Mutating a minibinder against a Gulosibacter helix-turn-helix regulator

The target is a helix-turn-helix transcriptional regulator from Gulosibacter, or possibly one domain of it: MLIVQPGRGSTVELQEESDLKDAELLEAGISRRTLMHDRRRDHVPTRRSVERLGELGAEFRTVPSLPVRLLVFDRNKAIVSRHREKNDPAALVIRDPDVAMVFARLFDTVWDYATPFEICPDEAESADAVKLSATQQAILEGLSIGMTDEALASRLQMSVRTCRRHISQLFEILGADSRFQAGVLAARRGWL

The starting design is an 85-residue minibinder: DNVEKVIKYKRELNKLLKEFKKSDDEKRKKIAKKAEKVLKKMLEILKDKDEYESLYDQLLEFQYAFEDGLDDKDIEYLFIYLFVV

The two are predicted to dock like this:
């Protein structure tokens, strides 16, 4: 089974439920190769999933860009997401084995240049042990909805100076240089 | 709470799929109606929630799988498509 998954990942609970089905398929002898976006490397539920399913023989690689969601089954059937307006999502079921083989060969080409996910398993566990305080989590949530420093400080009943200090500490934890980058990095870690 | 409800419904859909694969055409129609009801409940829980937008869209795609005379292999592939995160 060949998978192109451009999504950001999911919550711990939904990822664990997905992993139960994937483990069932792997134990039944169905091979799996998954292409993900590079940003998934910082997503804790994804790292845990890759470790668990990797022990069962699943292979994961990452790339900097993935345009569509694609699944190829037995190299002779495919399901591809259709690019449409948000209010009309759809998938195309491709039953023509010649068309499915084209997708499989394109997958193989991208796979050969993709970066293996399991470059550093120890780094994945230790790097994600950091937990945010309740104050830091509240600040992160306020930033994600576009609150100003002043509004956030008022909501949290602290001075603007104290609030800005917490924001700076949060940026340091994330390795972020801007609010936008902080939002991206936090989302990758599953903190949003 | 909402996540737990979604997981419960995903498990119910998996049971319906297993029954669908073993069933004749008449029973398959009944199972498809049950699956559609479960999907509508999941869609209602997830509607207008940004954190679930991708799953919501995947569930909408799955909703039509039972209606169009697809074989059991196509529905199984769509079910796998739904659960890959």
């Amino acid at each position: 089974m060949l998978i192109v998954q451009p999504g950001r990942g999911s919550t711990v609970e939904l990822q664990e439920e997905s992993d139960l089905k994937d483990a069932e398929l792997l134990e039944a002898g169905i091979s799996r190769r998954t292409l993900m976006h590079d940003r998934r490397r910082d997503h804790v539920p994804t790292r845990r999933s890759v470790e668990r399913l990797g022990e069962l023989g699943a292979e994961f690689r990452t790339v900097p860009s993935l345009p569509v969601r694609l699944l190829v089954f037995d190299r002779n059937k495919a399901i591809v997401s259709r690019h449409r307006e948000k209010n009309d999502p759809a998938a195309l079921v491709i039953r023509d084995p010649d068309v499915a083989m084209v997708f499989a060969r394109l997958f193989d080409t991208v796979w050969d240049y993709a970066t293996p996910f399991e470059i550093c398993p120890d780094e994945a566990e230790s790097a994600d042990a950091v937990k945010l305080s309740a104050t830091q989590q509240a600040i992160l949530e306020g930033l994600s909805i576009g609150m100003t420093d002043e509004a956030l400080a008022s909501r949290l009943q602290m001075s603007v100076r104290t609030c800005r200090r917490h924001i700076s500490q949060l940026f340091e934890i994330l390795g972020a240089d801007s609010r936008f980058q902080a939002g991206v990095l936090a989302a990758r870690r599953g903190w949003l | 709470d909402n996540v737990e409800k979604v997981i419960k419904y995903k498990r119910e859909l998996n049971k319906l799929l297993k029954e669908f694969k073993k069933s004749d055409d008449e029973k398959r129609k009944k199972i498809a109606k049950k699956a559609e009801k479960v999907l509508k409940k999941m869609l209602e829980i997830l509607k207008d929630k940004d954190e679930y937008e991708s799953l919501y869209d995947q569930l909408l795609e799955f909703q039509y799988a039972f209606e169009d005379g697809l074989d059991d292999k196509d529905i199984e592939y769509l079910f796998i498509y739904l659960f890959v995160v």

The site has a helical side and a strand side. Binder helix 1 lies along the helical side, against target Glu13, Glu17 and Lys21. Binder helix 4 covers a nonpolar strand patch of target Leu71, Phe73 and Ile79, bordered by Arg69, Lys77 and Arg95, while helix 3 meets target Pro89, Ala90 and Ala91. All structures and outcomes come from computed predictions of the interface, with no experiment to confirm them. Each round mutates the incumbent, the best design so far, and is judged against it.

1. Glu61Lys and Ile80Leu come together. In helix 3, Glu61 hydrogen-bonds to the backbone of target Ala90 and rests on Ala90 and Ala91; in helix 4, Ile80 touches target Met1, Leu25 and Phe73. The pair is predicted to weaken binding. The variant cannot be placed reliably on the target, and either the charge reversal or the shifted branch could be responsible.

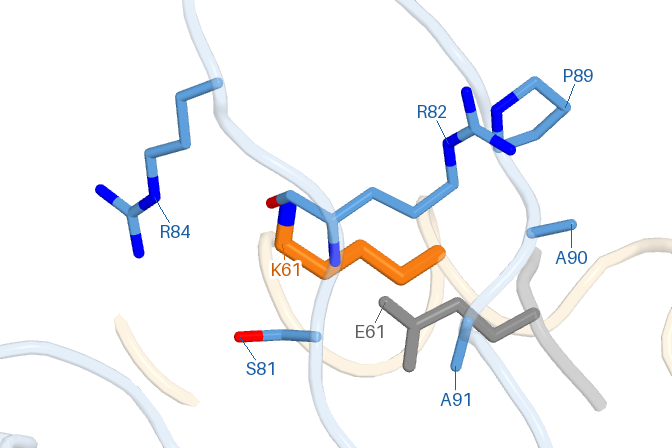
Glu61Lys near target Ser81, Arg82 and Pro89 to Ala91, with the old side chain gray, the new one orange and target residues blue. Dashes in these pictures mark polar contacts in a single prediction; a bond that most other predictions lack is treated as absent in the text.

2. Gln58Asn shortens a helix 3 side chain that only grazes target Gln5 and Arg69. Computed binding goes down, and the binder's position becomes uncertain. Asparagine keeps the amide, so reach may matter, although such faint contacts explain little.

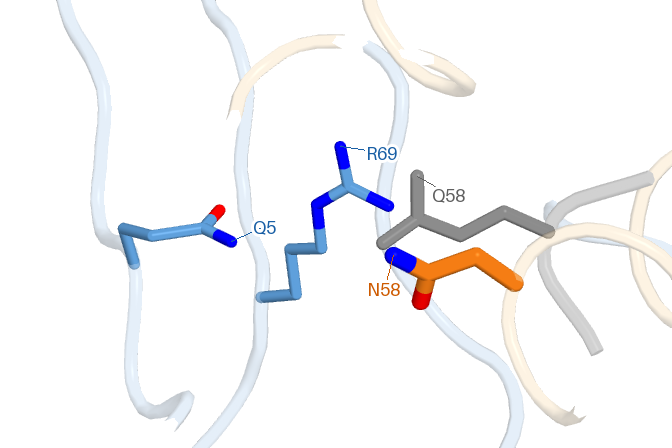
Gln58Asn beside target Gln5 and Arg69.

3. Asp57Tyr puts a ring where helix 3 meets target Pro89, and Ile80Val trims the side chain facing target Met1, Leu25 and Phe73. The variant scores below the incumbent and has no dependable bound structure. Valine may underfill the nonpolar patch, or tyrosine may crowd the proline.

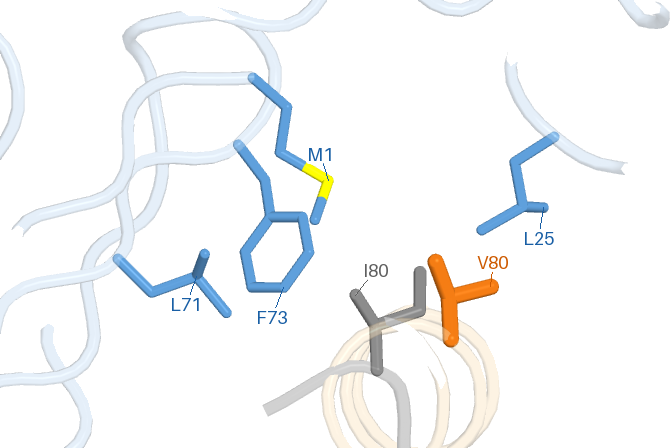
Ile80Val among target Met1, Leu25, Leu71 and Phe73.

4. Gln58Trp enlarges the residue brushing target Gln5 and Arg69, while Val85Gln makes the binder's last side chain, which rests on target Ser10 and Ser18, polar. Together they are expected to reduce affinity. The new contacts are unresolved, so the cost of added bulk cannot be separated from that of added polarity.

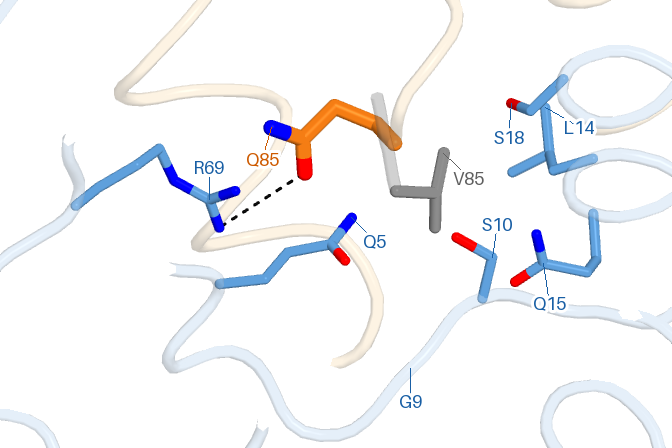
Val85Gln with target Ser10, Leu14, Gln15 and Ser18.

5. Ile7Thr alters a helix 1 residue lying against target Glu13 and Glu17. It is predicted to destabilize the complex, and no clear binding arrangement emerges. Glutamate has a nonpolar stem below its charge, which isoleucine probably covers better than the smaller, polar threonine.

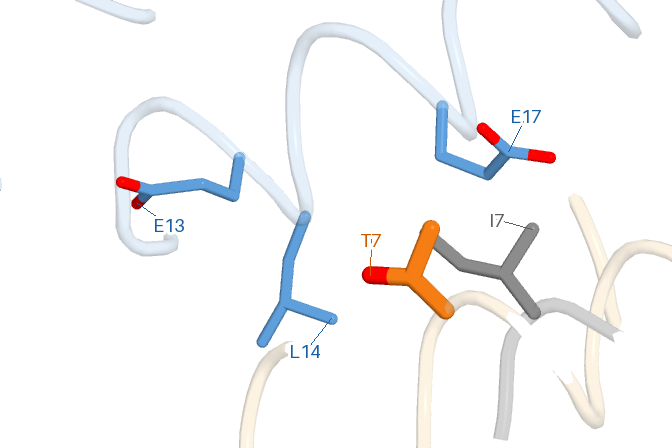
Ile7Thr next to target Glu13, Leu14 and Glu17.

6. Glu61Trp replaces the hydrogen-bond partner of the target Ala90 backbone, and Tyr77Trp enlarges the helix 4 ring lying on target Phe73 and Lys77. Computed binding falls, so the starting design remains the incumbent. One or both tryptophans may be too bulky, but there is no trustworthy pose to check this against.

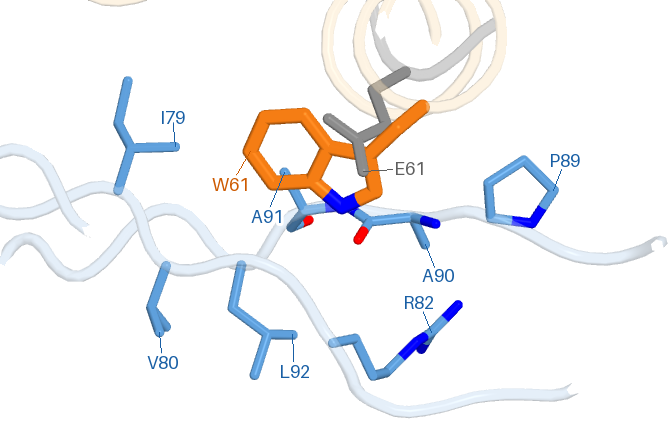
Glu61Trp, laid onto the earlier design's pose, near target Ile79, Arg82 and Pro89 to Ala91.

7. Leu78Met and Phe83Leu both fall in helix 4, where Leu78 touches target Ile79 and Phe83 makes a backbone hydrogen bond to target Ser18. The pair is predicted to strengthen binding and is carried forward. Met78 stays on Ile79, and Leu83 leans on target Lys21. Elsewhere, binder Lys10 and Ser54 gain hydrogen bonds to target Ser18 and the Arg8 backbone, respectively. Binder Glu61 trades its packing on target Ala90 and Ala91 for a salt bridge with Arg69, and binder Ile80 leaves target Met1. These scattered changes suggest that the whole binder resettles, and neither mutation can be credited alone.

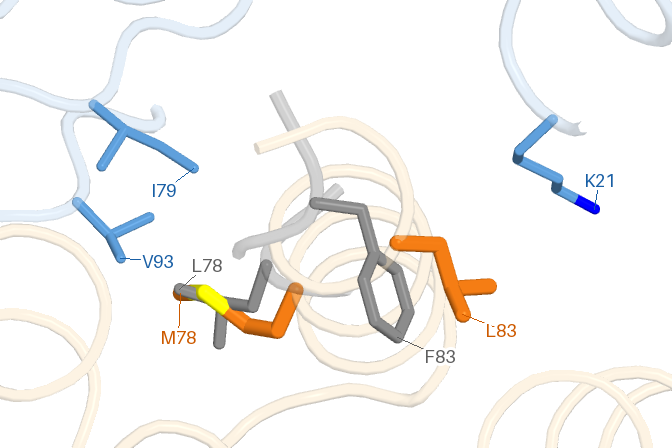
Leu78Met and Phe83Leu with target Lys21, Ile79 and Val93.

8. Val84Thr puts a hydroxyl into the binder's tail, where the incumbent's valine now sits against target Lys21 and Asp22. Computed binding is essentially unchanged, and the mutation is not kept. Thr84 holds both contacts, probably because it has nearly the shape of valine. Binder Ser54 and Gln63 lose their hydrogen bonds to the target at no evident net cost.

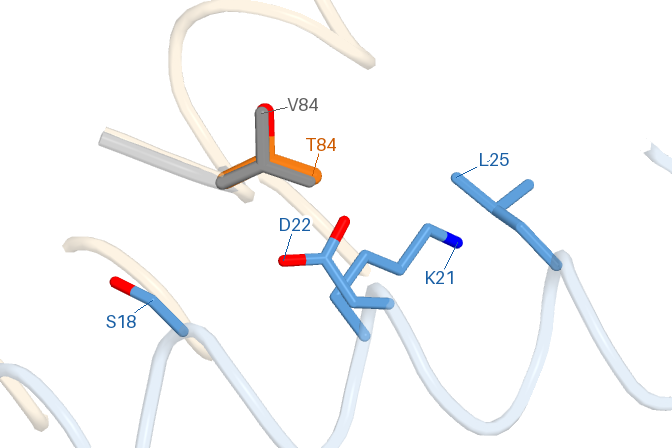
Val84Thr, with the old binder laid onto the new pose, near target Ser18, Lys21, Asp22 and Leu25.

9. Tyr64Lys is paired with Val85Leu. Tyr64, in helix 3, hydrogen-bonds to target Asp88 and lies against Asp88 and Ala90; Val85 makes a backbone hydrogen bond to target Ser18. The combination is expected to reduce affinity, and its placement is uncertain. Losing the ring's contacts or enlarging the tail could each account for this.

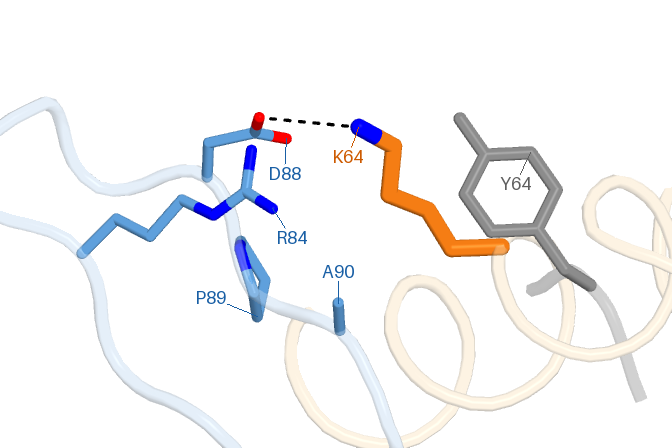
Tyr64Lys near target Arg84, Asp88, Pro89 and Ala90.

10. Gln63Leu changes a helix 3 residue that hydrogen-bonds to target Asp88 and the backbone of Pro89. It scores below the incumbent, without a reliable model of the complex. A leucine side chain cannot make hydrogen bonds and probably suits this polar loop poorly. However, those bonds also vanish in round 8, so their loss may not be the whole reason.

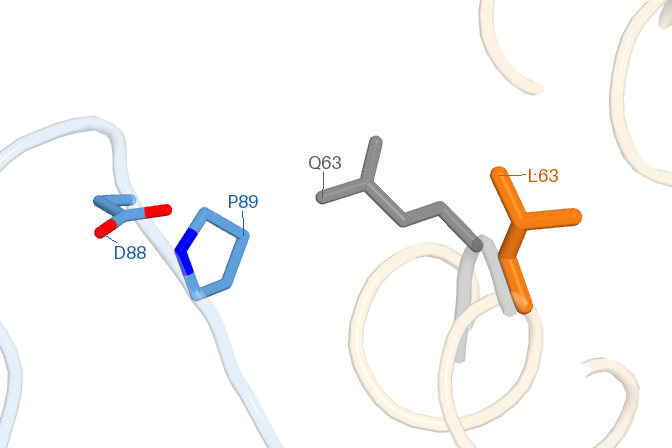
Gln63Leu beside target Asp88 and Pro89.

11. Val84Ala shrinks the tail residue touching target Lys21 and Asp22. Computed binding drops sharply, and the binder has no well-defined position. Since threonine is tolerated here, the likely requirement is a branched side chain of about valine's size, which need not be wholly nonpolar.

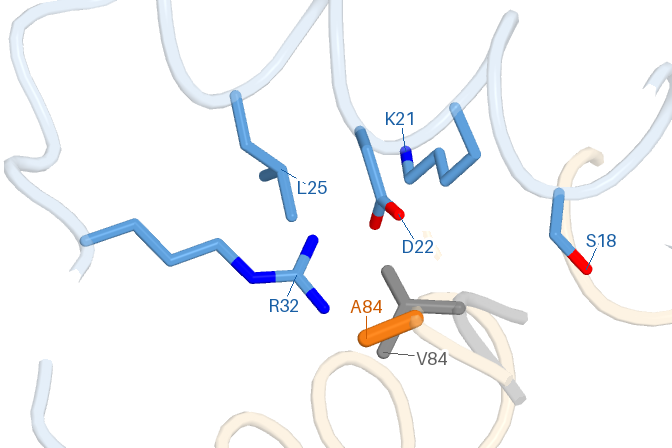
Val84Ala with target Lys21, Asp22, Leu25 and Arg32.

12. Lys73Ala and Tyr77Ser shorten two helix 4 side chains. Binder Lys73 hardly reaches target Lys77, while binder Tyr77 lies on target Phe73 and Lys77 and hydrogen-bonds to target Asp74. The variant scores about level with the incumbent, which stays. Ala73 makes a backbone hydrogen bond to target Lys77, and Ser77 bonds to the same lysine while still touching target Phe73. These bonds, or relief of repulsion between the lysines, may offset the lost ring.

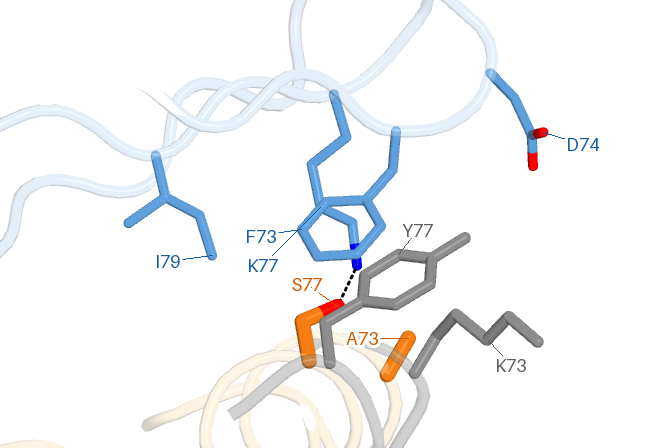
Tyr77Ser and Lys73Ala with target Phe73, Asp74, Lys77 and Ile79.

13. Lys10Tyr comes with Leu60Met. In helix 1, Lys10 rests on target Glu17 and hydrogen-bonds to Ser18; in helix 3, Leu60 touches target Pro89. The pair is predicted to strengthen binding greatly, and this variant becomes the incumbent. Tyr10 keeps the hydrogen bond and spreads over target Leu14, Glu17 and Ser18, while Met60 stays on Pro89. Along helix 1, binder Ile7 takes over contact with target Leu14 from Val3 and Val6. Binder Asn14 swaps its hydrogen bond to target Lys21 for packing, and binder Lys18 gains a salt bridge with target Glu24. Tyrosine plausibly suits this mixed surface by offering both a broad ring and a hydroxyl, but its share cannot be separated from methionine's.

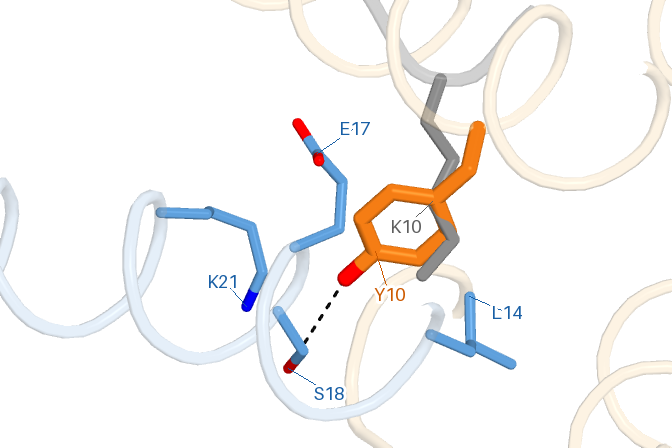
Lys10Tyr against target Leu14, Glu17, Ser18 and Lys21.

14. Tyr64Lys returns alone, in an incumbent where Tyr64 has no consistent contact with the target. It is expected to enhance affinity and is kept. Lys64 touches target Ala90, although it also nears the like charge of target Arg82. Binder Asp74 gains packing on target Arg95, and binder Glu61 loses contact with target Ser81. The added packing may outweigh the repulsion. The contrast with round 9 does not prove Val85Leu was at fault there, because the surrounding design has changed too.

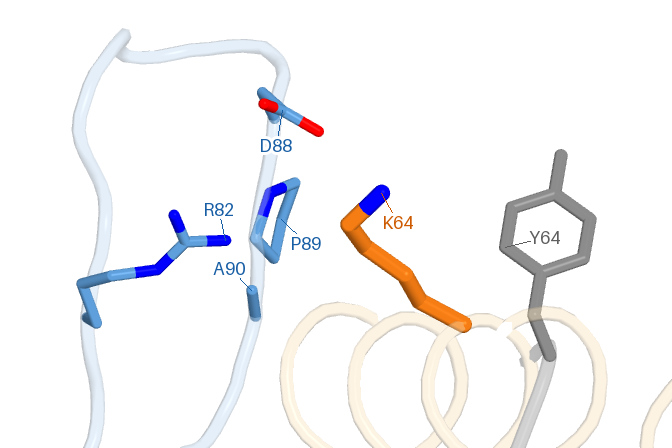
Tyr64Lys near target Arg82, Asp88, Pro89 and Ala90.

15. Glu61Ala cuts back a helix 3 side chain that now hydrogen-bonds to target His83 and runs across Pro89, Ala90 and Ala91. The mutation is predicted to destabilize the complex and is dropped. Ala61 reaches only Ala90, which suggests that glutamate contributes through both its length and its polar tip.

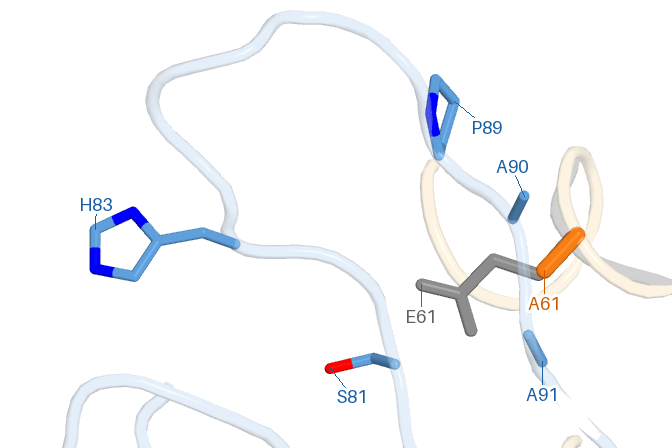
Glu61Ala with target Ser81, His83 and Pro89 to Ala91.

16. Gln58Tyr replaces a helix 3 glutamine that now both touches and hydrogen-bonds to target Arg69. Computed binding goes down steeply. Tyr58 still lies against the arginine, but the hydrogen bond is gone. Given that asparagine also scores below glutamine, on an earlier design, this position probably needs a flexible polar group of a particular length.

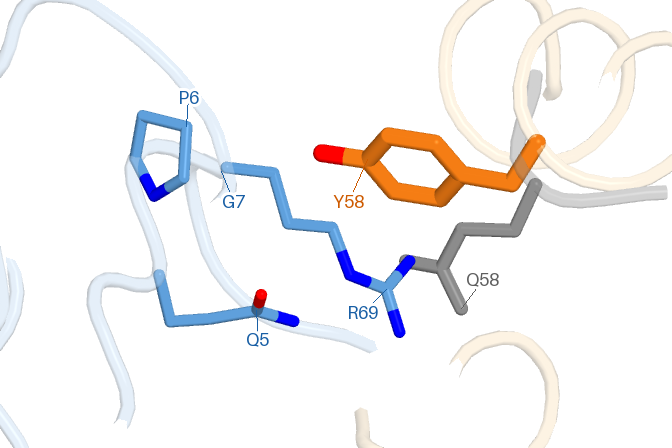
Gln58Tyr beside target Gln5, Pro6, Gly7 and Arg69.

The best design overall is the one from round 14, carrying Lys10Tyr, Leu60Met, Tyr64Lys, Leu78Met and Phe83Leu. It scores far above the start, and its interface is predicted with confidence.

Its sequence is: DNVEKVIKYYRELNKLLKEFKKSDDEKRKKIAKKAEKVLKKMLEILKDKDEYESLYDQLMEFQKAFEDGLDDKDIEYMFIYLLVV

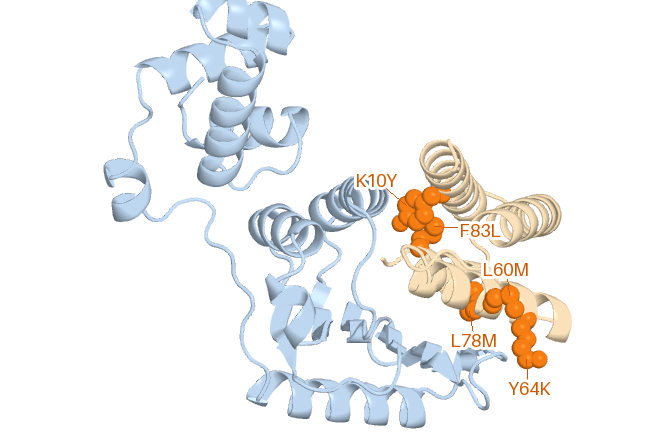
The whole final complex, with the target pale blue, the binder pale orange and the side chains that differ from the start as orange spheres.

On the target's helical side, the predictions favor nonpolar bulk backed by polar contacts. Binder Ile7 and Tyr10 cover target Glu13, Leu14, Glu17 and Ser18, while binder Arg11 and Lys18 pair with target Glu17 and Glu24. On the strand side, binder Met78, Ile80 and Tyr81 cover the nonpolar patch, and binder Asp74 pairs with target Lys77 and Arg95. The roles of Tyr81 and these salt bridges rest on the modelled structure alone, and Tyr10 with Met60, like Met78 with Leu83, is supported only as a pair.

In binder helix 3, the predictions favor glutamine at 58 for target Arg69, glutamate at 61 for target His83 and Pro89 to Ala91, glutamine over leucine at 63 and, in the final setting, lysine at 64. In the tail they favor a branched side chain at 84, either valine or threonine. Binder position 77 can do without its ring, at least alongside Lys73Ala. The changes to avoid are shrinking positions 7, 58, 61 or 84 and putting a ring at 58, with alanine at 84 and tyrosine at 58 carrying the largest predicted costs.